Scientist: The target is a CRM domain-containing protein from Thermoprotei: MSKKLKELKKYCQQRKPDVRIGKAGISEGILKEIDRRLEEQGIVKVKILKAAFNVEKKDRFQIAKEVAEKLGAVLVEVRGKTFTVYREKRARRKNLKPVRE

The starting nanobody, numbered sequentially along its chain, is: EVQLVESGGGLVQPGGSLRLSCAASGFTFSNYLMGWFRQAPGQEREFVALIGRSASVADYSDSARGRFTISRDNAKNTVYLQMNSLKPEDTGVYFCAAIRFPGFSPEDVELYWGQGTQVTVSS

The predicted pose of the binder on its target:
Amino acid sequence: MSKKLKELKKYCQQRKPDVRIGKAGISEGILKEIDRRLEEQGIVKVKILKAAFNVEKKDRFQIAKEVAEKLGAVLVEVRGKTFTVYREKRARRKNLKPVRE
Amino acid sequence: EVQLVESGGGLVQPGGSLRLSCAASGFTFSNYLMGWFRQAPGQEREFVALIGRSASVADYSDSARGRFTISRDNAKNTVYLQMNSLKPEDTGVYFCAAIRFPGFSPEDVELYWGQGTQVTVSS
Repeated sequence: MSKKLKELKKYCQQRKPDVRIGKAGISEGILKEIDRRLEEQGIVKVKILKAAFNVEKKDRFQIAKEVAEKLGAVLVEVRGKTFTVYREKRARRKNLKPVRE
Repeated sequence: EVQLVESGGGLVQPGGSLRLSCAASGFTFSNYLMGWFRQAPGQEREFVALIGRSASVADYSDSARGRFTISRDNAKNTVYLQMNSLKPEDTGVYFCAAIRFPGFSPEDVELYWGQGTQVTVSS
């Protein structure tokens, strides 16, 4: 583990979760909320509640990976029942034209 | 060349206030997460505050929450830390940090540090 990554993980440990995944699991609603926060802030810490594990039937690594993949985000860390994702600001979003057929 | 230059540190009595500034150059400031860390003598550097790419969301360590406020001005390439109700335990060197993940792996992290500014809280 690089010195830079070790320092960053100290930050990740101390942060409060921004978002919680609960009984609805990995829903469109929670993905939209995480997406909005990633676009605005670039980094999001997610808490996986017990109910989410029961609904998804997946372990913490599977849930974290699925969320990161669905949102095109870097999975920074999985720690306990939390994970942190990061995404670069999308230049295409600032230059995006309305979708056309 | 990436540069982060902290200022605003000094000697202050318990209960006092200080405002730290960090002027950034050499990178696209608005693309980076910005943060403050501190290090007391003989201790490891510890997290104090982080602000996302916009000024609307900030996060704090338990010791800072309620007393410190991080902010940023993307037009001036500057991040700030307003420190109120200072305690002797807040004494240390305060470092500005710029953080970005340009790749697909956390090992690709860009992390830049300033030189630090001394904060001393003493009677």

All structures here are computed, so every effect on binding is a prediction rather than a measurement.

What does S54L+I99A do to the binder?

Colleague: Predicted affinity is far lower. In the starting design, S54 in CDR2 makes a backbone hydrogen bond with target E40, and I99 in CDR3 rests against target L8. Alanine may leave that hydrophobic contact underfilled, but the variant cannot be placed reliably, and either swap could be responsible.

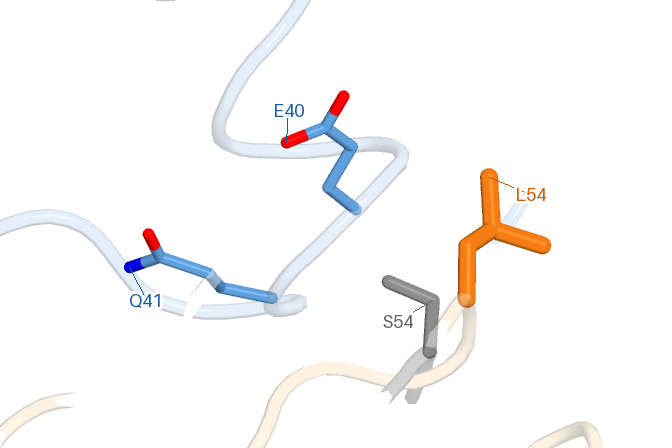
S54L near target E40 and Q41, with the old side chain gray, the new one orange and target residues blue. Here and below, any dashes link polar atoms that lie close in one sampled model; a bond that most other predictions lack is treated as absent in the text.

Scientist: How about S54K+P106V?

Colleague: The modelled interaction gets weaker. Along with S54, this replaces the CDR3 proline lying against target L5, V74 and V76. Its rigid ring may shape the loop there, though the new binding geometry is too uncertain to tell.

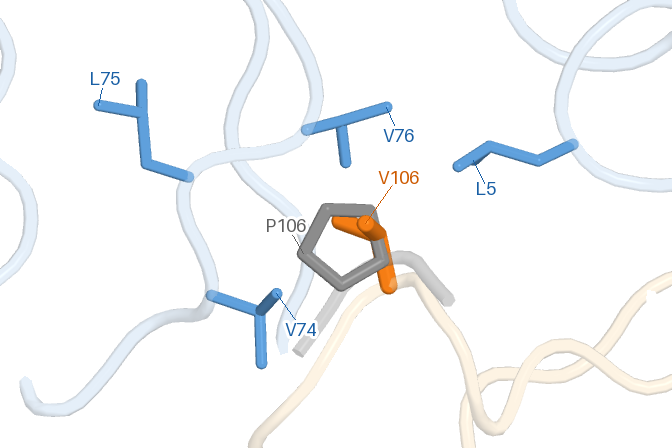
P106V with target L5, V74, L75 and V76.

Scientist: And R53Y+V109W?

Colleague: The predicted effect is positive, making this the baseline. In CDR2, R53 hydrogen-bonds to the target backbone at L38, E39 and R87. Tyrosine keeps the R87 bond, adds others to target Y86 and the K89 backbone, and lies against Q41, G42, E88 and K89. In CDR3, V109 touches only target K4, whereas tryptophan reaches L5, L8 and V76 and bonds to K4 through its backbone. Both rings plausibly help by covering more surface.

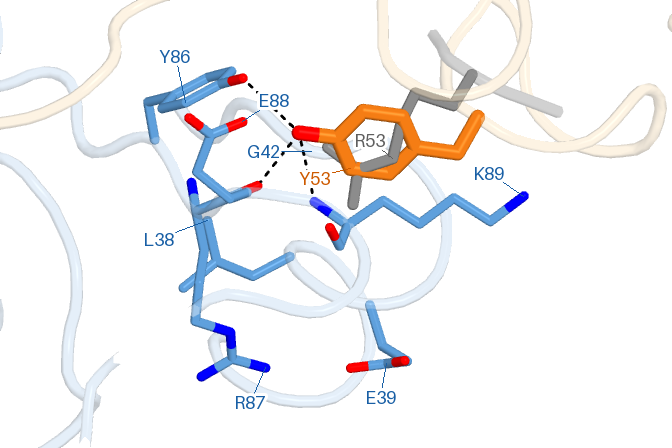
R53Y among target L38, E39, G42 and Y86 through K89.

Scientist: What happens on adding V57S+P102K?

Colleague: Predicted affinity is higher, and both swaps carry forward. V57 in CDR2 leans on target E40 and Q41. Serine stays against Q41 and hydrogen-bonds to the E40 backbone, which may suit this polar patch better. CDR3 position 102 only grazes target E88 as either residue, but the two contributions are not separated.

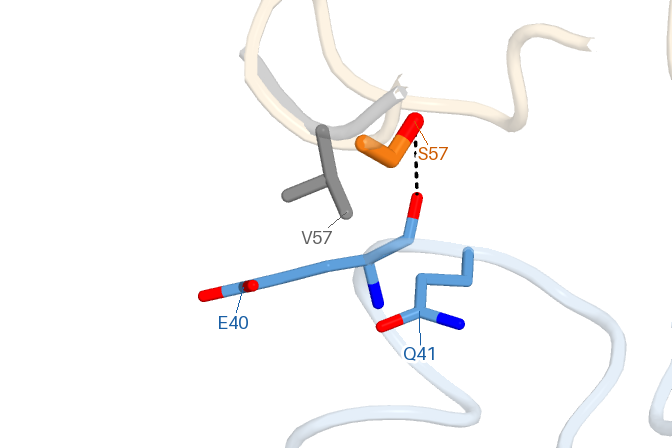
V57S beside target E40 and Q41.

Scientist: What about P106L alone?

Colleague: The modelled interaction gets much weaker. Proline contacts target L5, while leucine meets V76 instead. Binder F101 loses its packing against target L8, I43 and V76, despite gaining contacts with V74 and Y86. The proline probably organizes the loop's hydrophobic face.

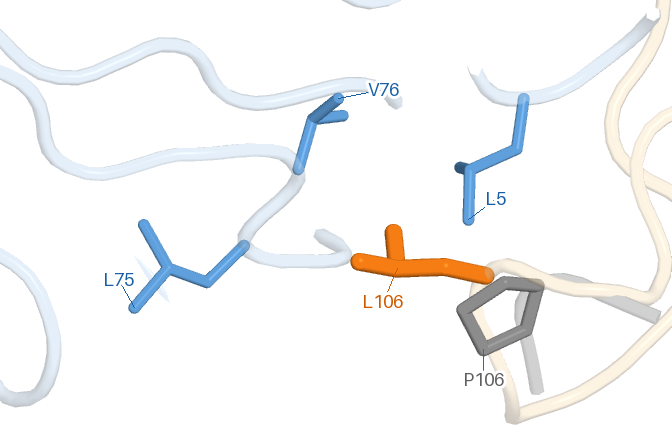
P106L with target L5, L75 and V76.

Scientist: How does G52L+S105L fare?

Colleague: Its predicted effect is strongly negative. G52 in CDR2 hardly reaches target E40 and Q41. Leucine presses against Q41 and I43, while binder Y53 loses its backbone bond to E40 and binder S57 its packing on Q41, suggesting crowding. CDR3 position 105 has no stable contact either way.

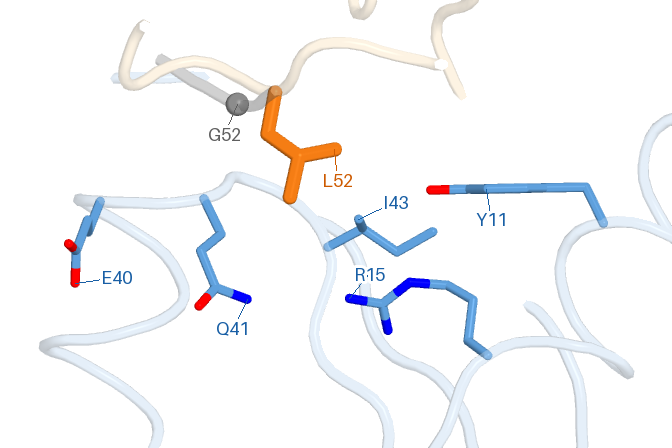
G52L near target Y11, R15, E40, Q41 and I43.

Scientist: And K102G+S105L?

Colleague: Predicted affinity is lower. Binder position 102 still only skims the target, and 105 stays out of steady contact, so their contacts explain little. Glycine might loosen CDR3, and binder D59 now sits near the like-charged target D18.

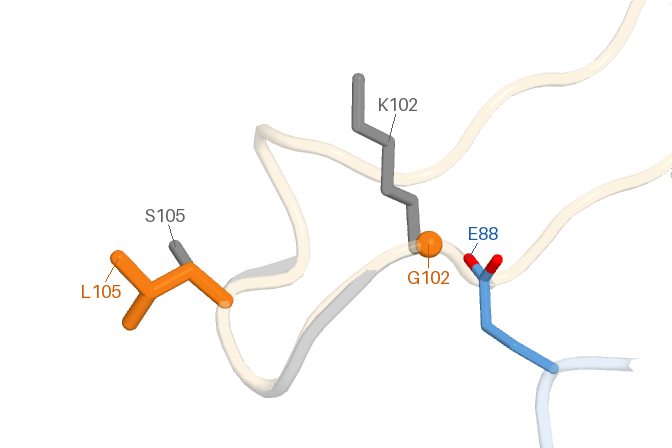
K102G+S105L with target E88.

Scientist: What does W109P do?

Colleague: It weakens the modelled interaction. Proline touches target K4 and L5 but gives up tryptophan's reach to L8 and V76 and the backbone bond to K4. The binder also shifts position. A large side chain seems better matched to this hydrophobic patch.

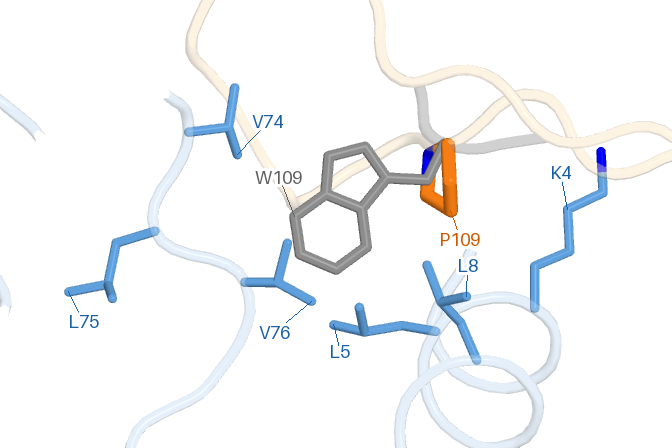
W109P with target K4, L5, L8 and V74 through V76.

Scientist: What about F104Y?

Colleague: Predicted affinity is essentially unchanged, so the baseline keeps phenylalanine. Either ring at this CDR3 position merely brushes target V74, and the added hydroxyl finds no partner on the target.

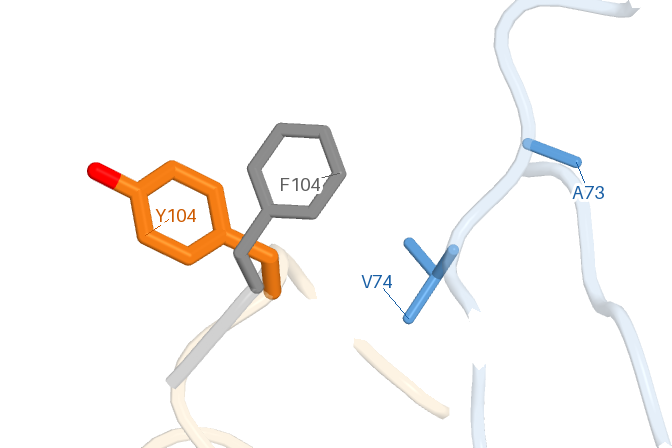
F104Y beside target A73 and V74.

Scientist: What comes of combining G52L+P106L?

Colleague: The predicted effect is large and negative. The binder loses both the glycine near target E40 and Q41 and the proline against target L5. No dependable arrangement emerges, so the new contacts are unknown.

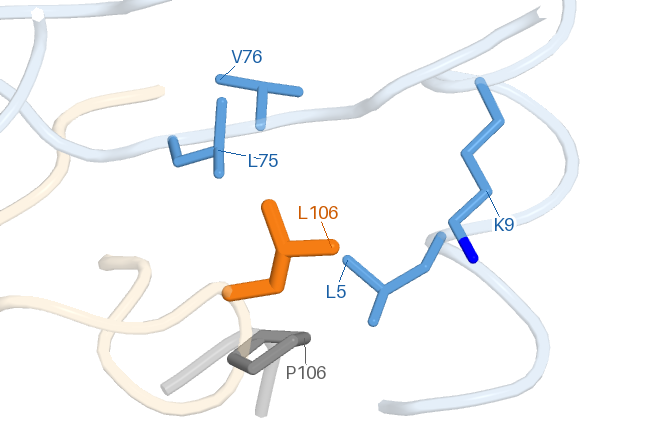
P106L near target L5, K9, L75 and V76.

Scientist: And G52L by itself?

Colleague: Predicted affinity is much lower. Leucine again meets target Q41 and I43, and again binder Y53 loses its backbone bond to E40 and binder S57 its packing on Q41. This swap alone is enough to do harm, probably because its bulk displaces neighboring CDR2 residues.

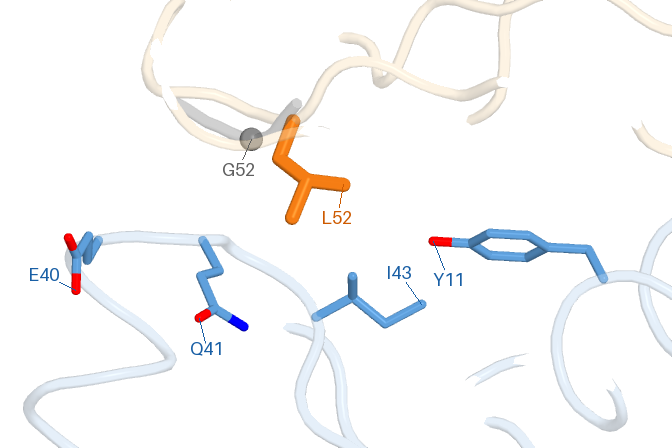
G52L with target Y11, E40, Q41 and I43.

Scientist: How does L33M+G103I compare?

Colleague: The modelled interaction is far weaker. In the baseline, L33 in CDR1 sits against target I43 and Y86, and G103 in CDR3 scarcely meets target V74. Isoleucine could restrict the loop's shape, but without a trustworthy placement the cause stays open.

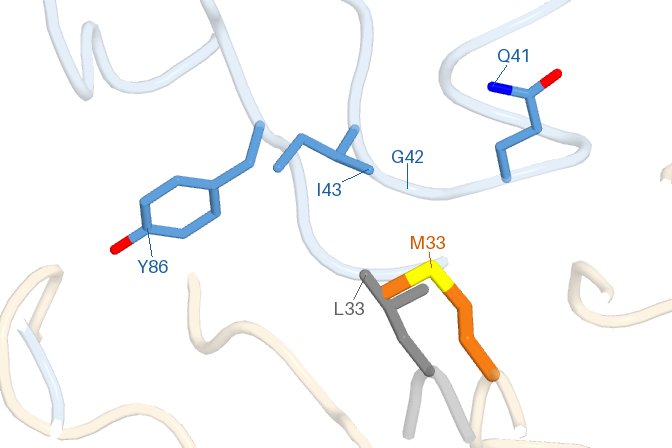
L33M near target Q41, G42, I43 and Y86.

Scientist: What if Y53R restores the arginine?

Colleague: Predicted affinity falls sharply. Arginine recovers its bonds to the target backbone at L38 and E39 but lacks tyrosine's packing on Q41, G42 and E88 and its bond to Y86. Binder S54 also loses its backbone bond with target E40. This isolates tyrosine's advantage, which likely comes from its broad fit against the surface.

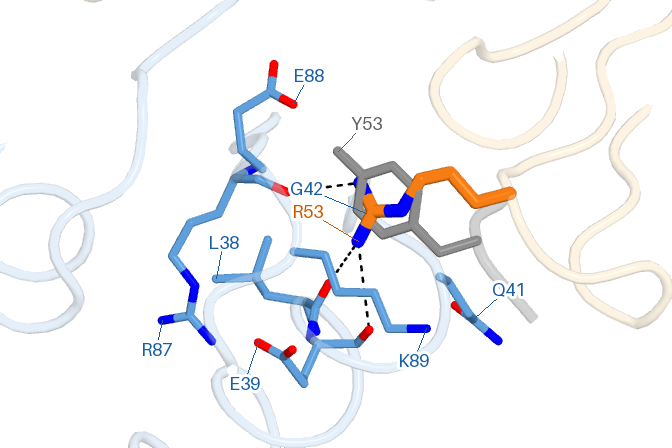
Y53R among target L38, E39, Q41, G42 and R87 through K89.

Scientist: What about L33T?

Colleague: The modelled interaction gets stronger, and this becomes the baseline. Leucine's packing on target I43 and Y86 gives way to a hydrogen bond from threonine to the Q41 backbone. The binder shifts: its S30 bonds to target K89 and its S57 to Q41, while its Y53 trades contacts with target Y86, R87 and E88 for E39. A smaller, polar residue may allow this reseating.

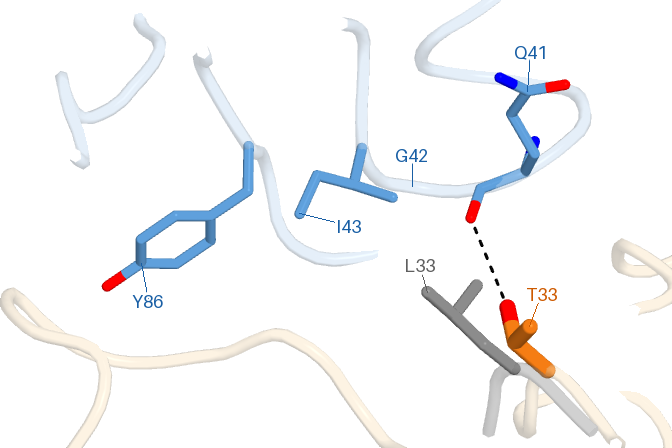
L33T with target Q41, G42, I43 and Y86.

Scientist: And Y53F+F104S?

Colleague: The predicted effect is strongly negative. Phenylalanine keeps tyrosine's contacts with target E39 through G42 and K89, and binder position 104 remains marginal near target V74, so local contacts don't explain it. The binder moves, however, and its E44, R45 and L50 lose contacts with target K6, E7 and Y11, respectively. Neither swap can be singled out.

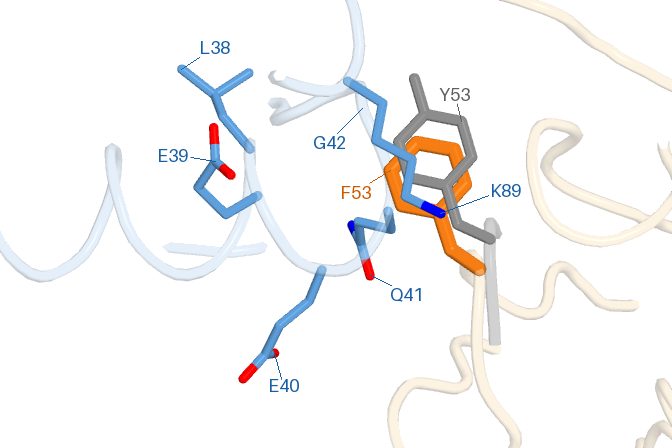
Y53F beside target L38 through G42 and K89.

Scientist: What does D59L do?

Colleague: It makes predicted affinity far lower. D59 in CDR2 forms a salt bridge with target R15 and a hydrogen bond with Y11. Leucine's side chain can supply neither, a likely explanation even though the variant's position on the target is unresolved.

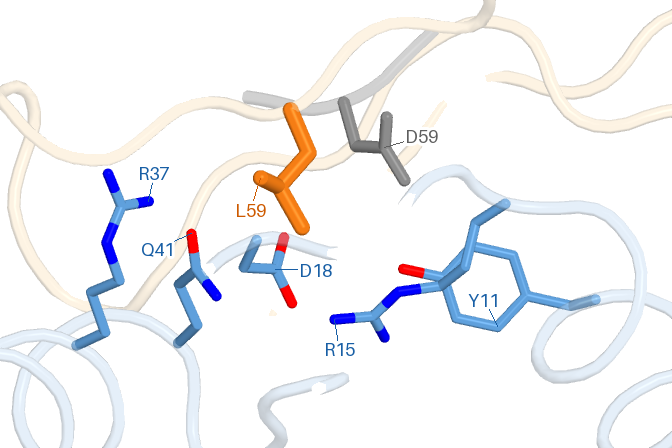
D59L near target Y11, R15, D18, R37 and Q41.

Scientist: How about G52A+Y53F?

Colleague: The modelled interaction becomes much weaker. The swaps add a methyl group near target E40 and Q41 and remove the hydroxyl from the neighboring binder ring. Crowding would fit the G52L result, but there is no reliable complex to confirm it.

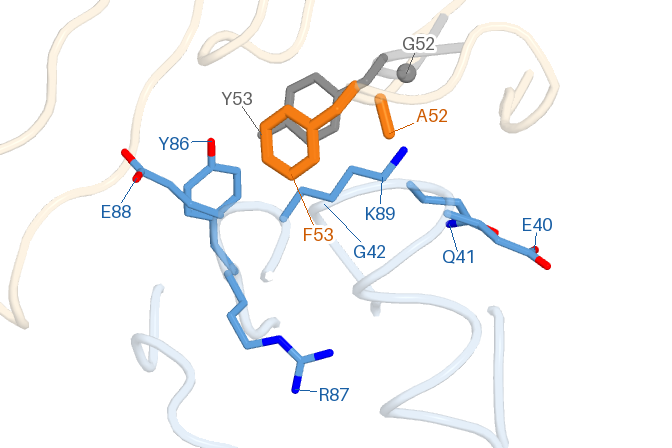
G52A+Y53F with target E40 through G42 and Y86 through K89.

Scientist: And G52S+L111E?

Colleague: Predicted affinity drops steeply. L111 in CDR3 lies against target K4 and L8, so glutamate would bring a charge beside a hydrophobic residue, while serine adds bulk at binder position 52. Either could matter, and the resulting geometry is uncertain.

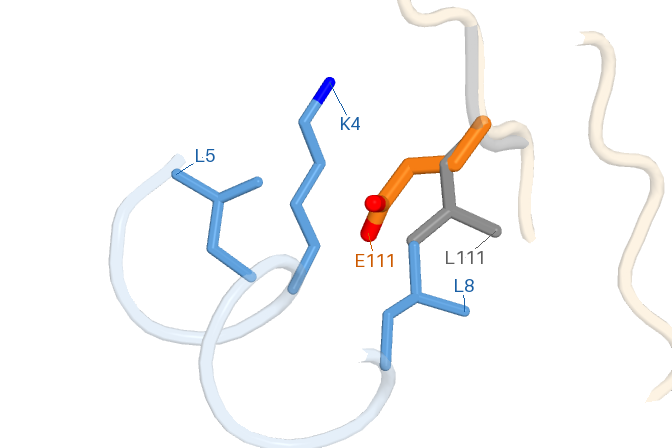
L111E, overlaid on the baseline's pose, with target K4, L5 and L8.

Scientist: Which design is best overall?

Colleague: The one carrying L33T+R53Y+V57S+P102K+V109W, with a confidently modelled interface and far higher predicted affinity than the start: EVQLVESGGGLVQPGGSLRLSCAASGFTFSNYTMGWFRQAPGQEREFVALIGYSASSADYSDSARGRFTISRDNAKNTVYLQMNSLKPEDTGVYFCAAIRFKGFSPEDWELYWGQGTQVTVSS

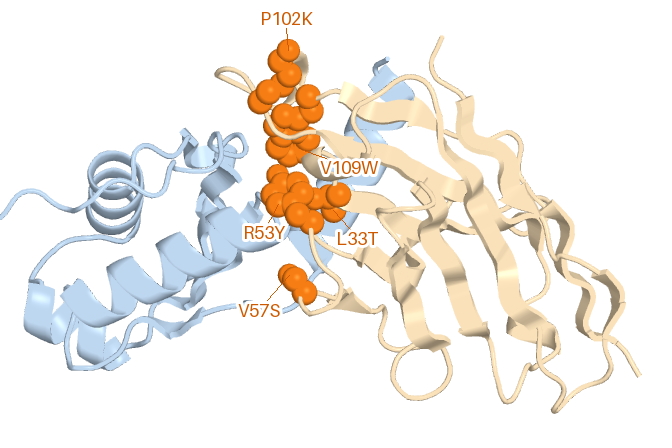
The whole final complex, with the target pale blue, the binder pale orange and side chains that differ from the start as orange spheres.

Scientist: What does this target want from a binder?

Colleague: The predictions favor hydrophobic and aromatic side chains in CDR3. Binder W109 covers target L8, C12, I43, V76 and Y86, supported by binder I99, F101 and L111. Along target E39 through G42, they favor tyrosine at binder position 53, with small hydrogen-bonding residues at 33 and probably 57. Charge pairs complete the modelled interface: binder D59 with target R15, binder E44 with K6 and K10, binder D62 with K16, and binder R100 with E88.

They also favor keeping the binder's G52 and P106, since every variant replacing either fares worse. The clearest things to avoid are bulk at 52, arginine at 53, leucine at 59 or 106, and proline at 109.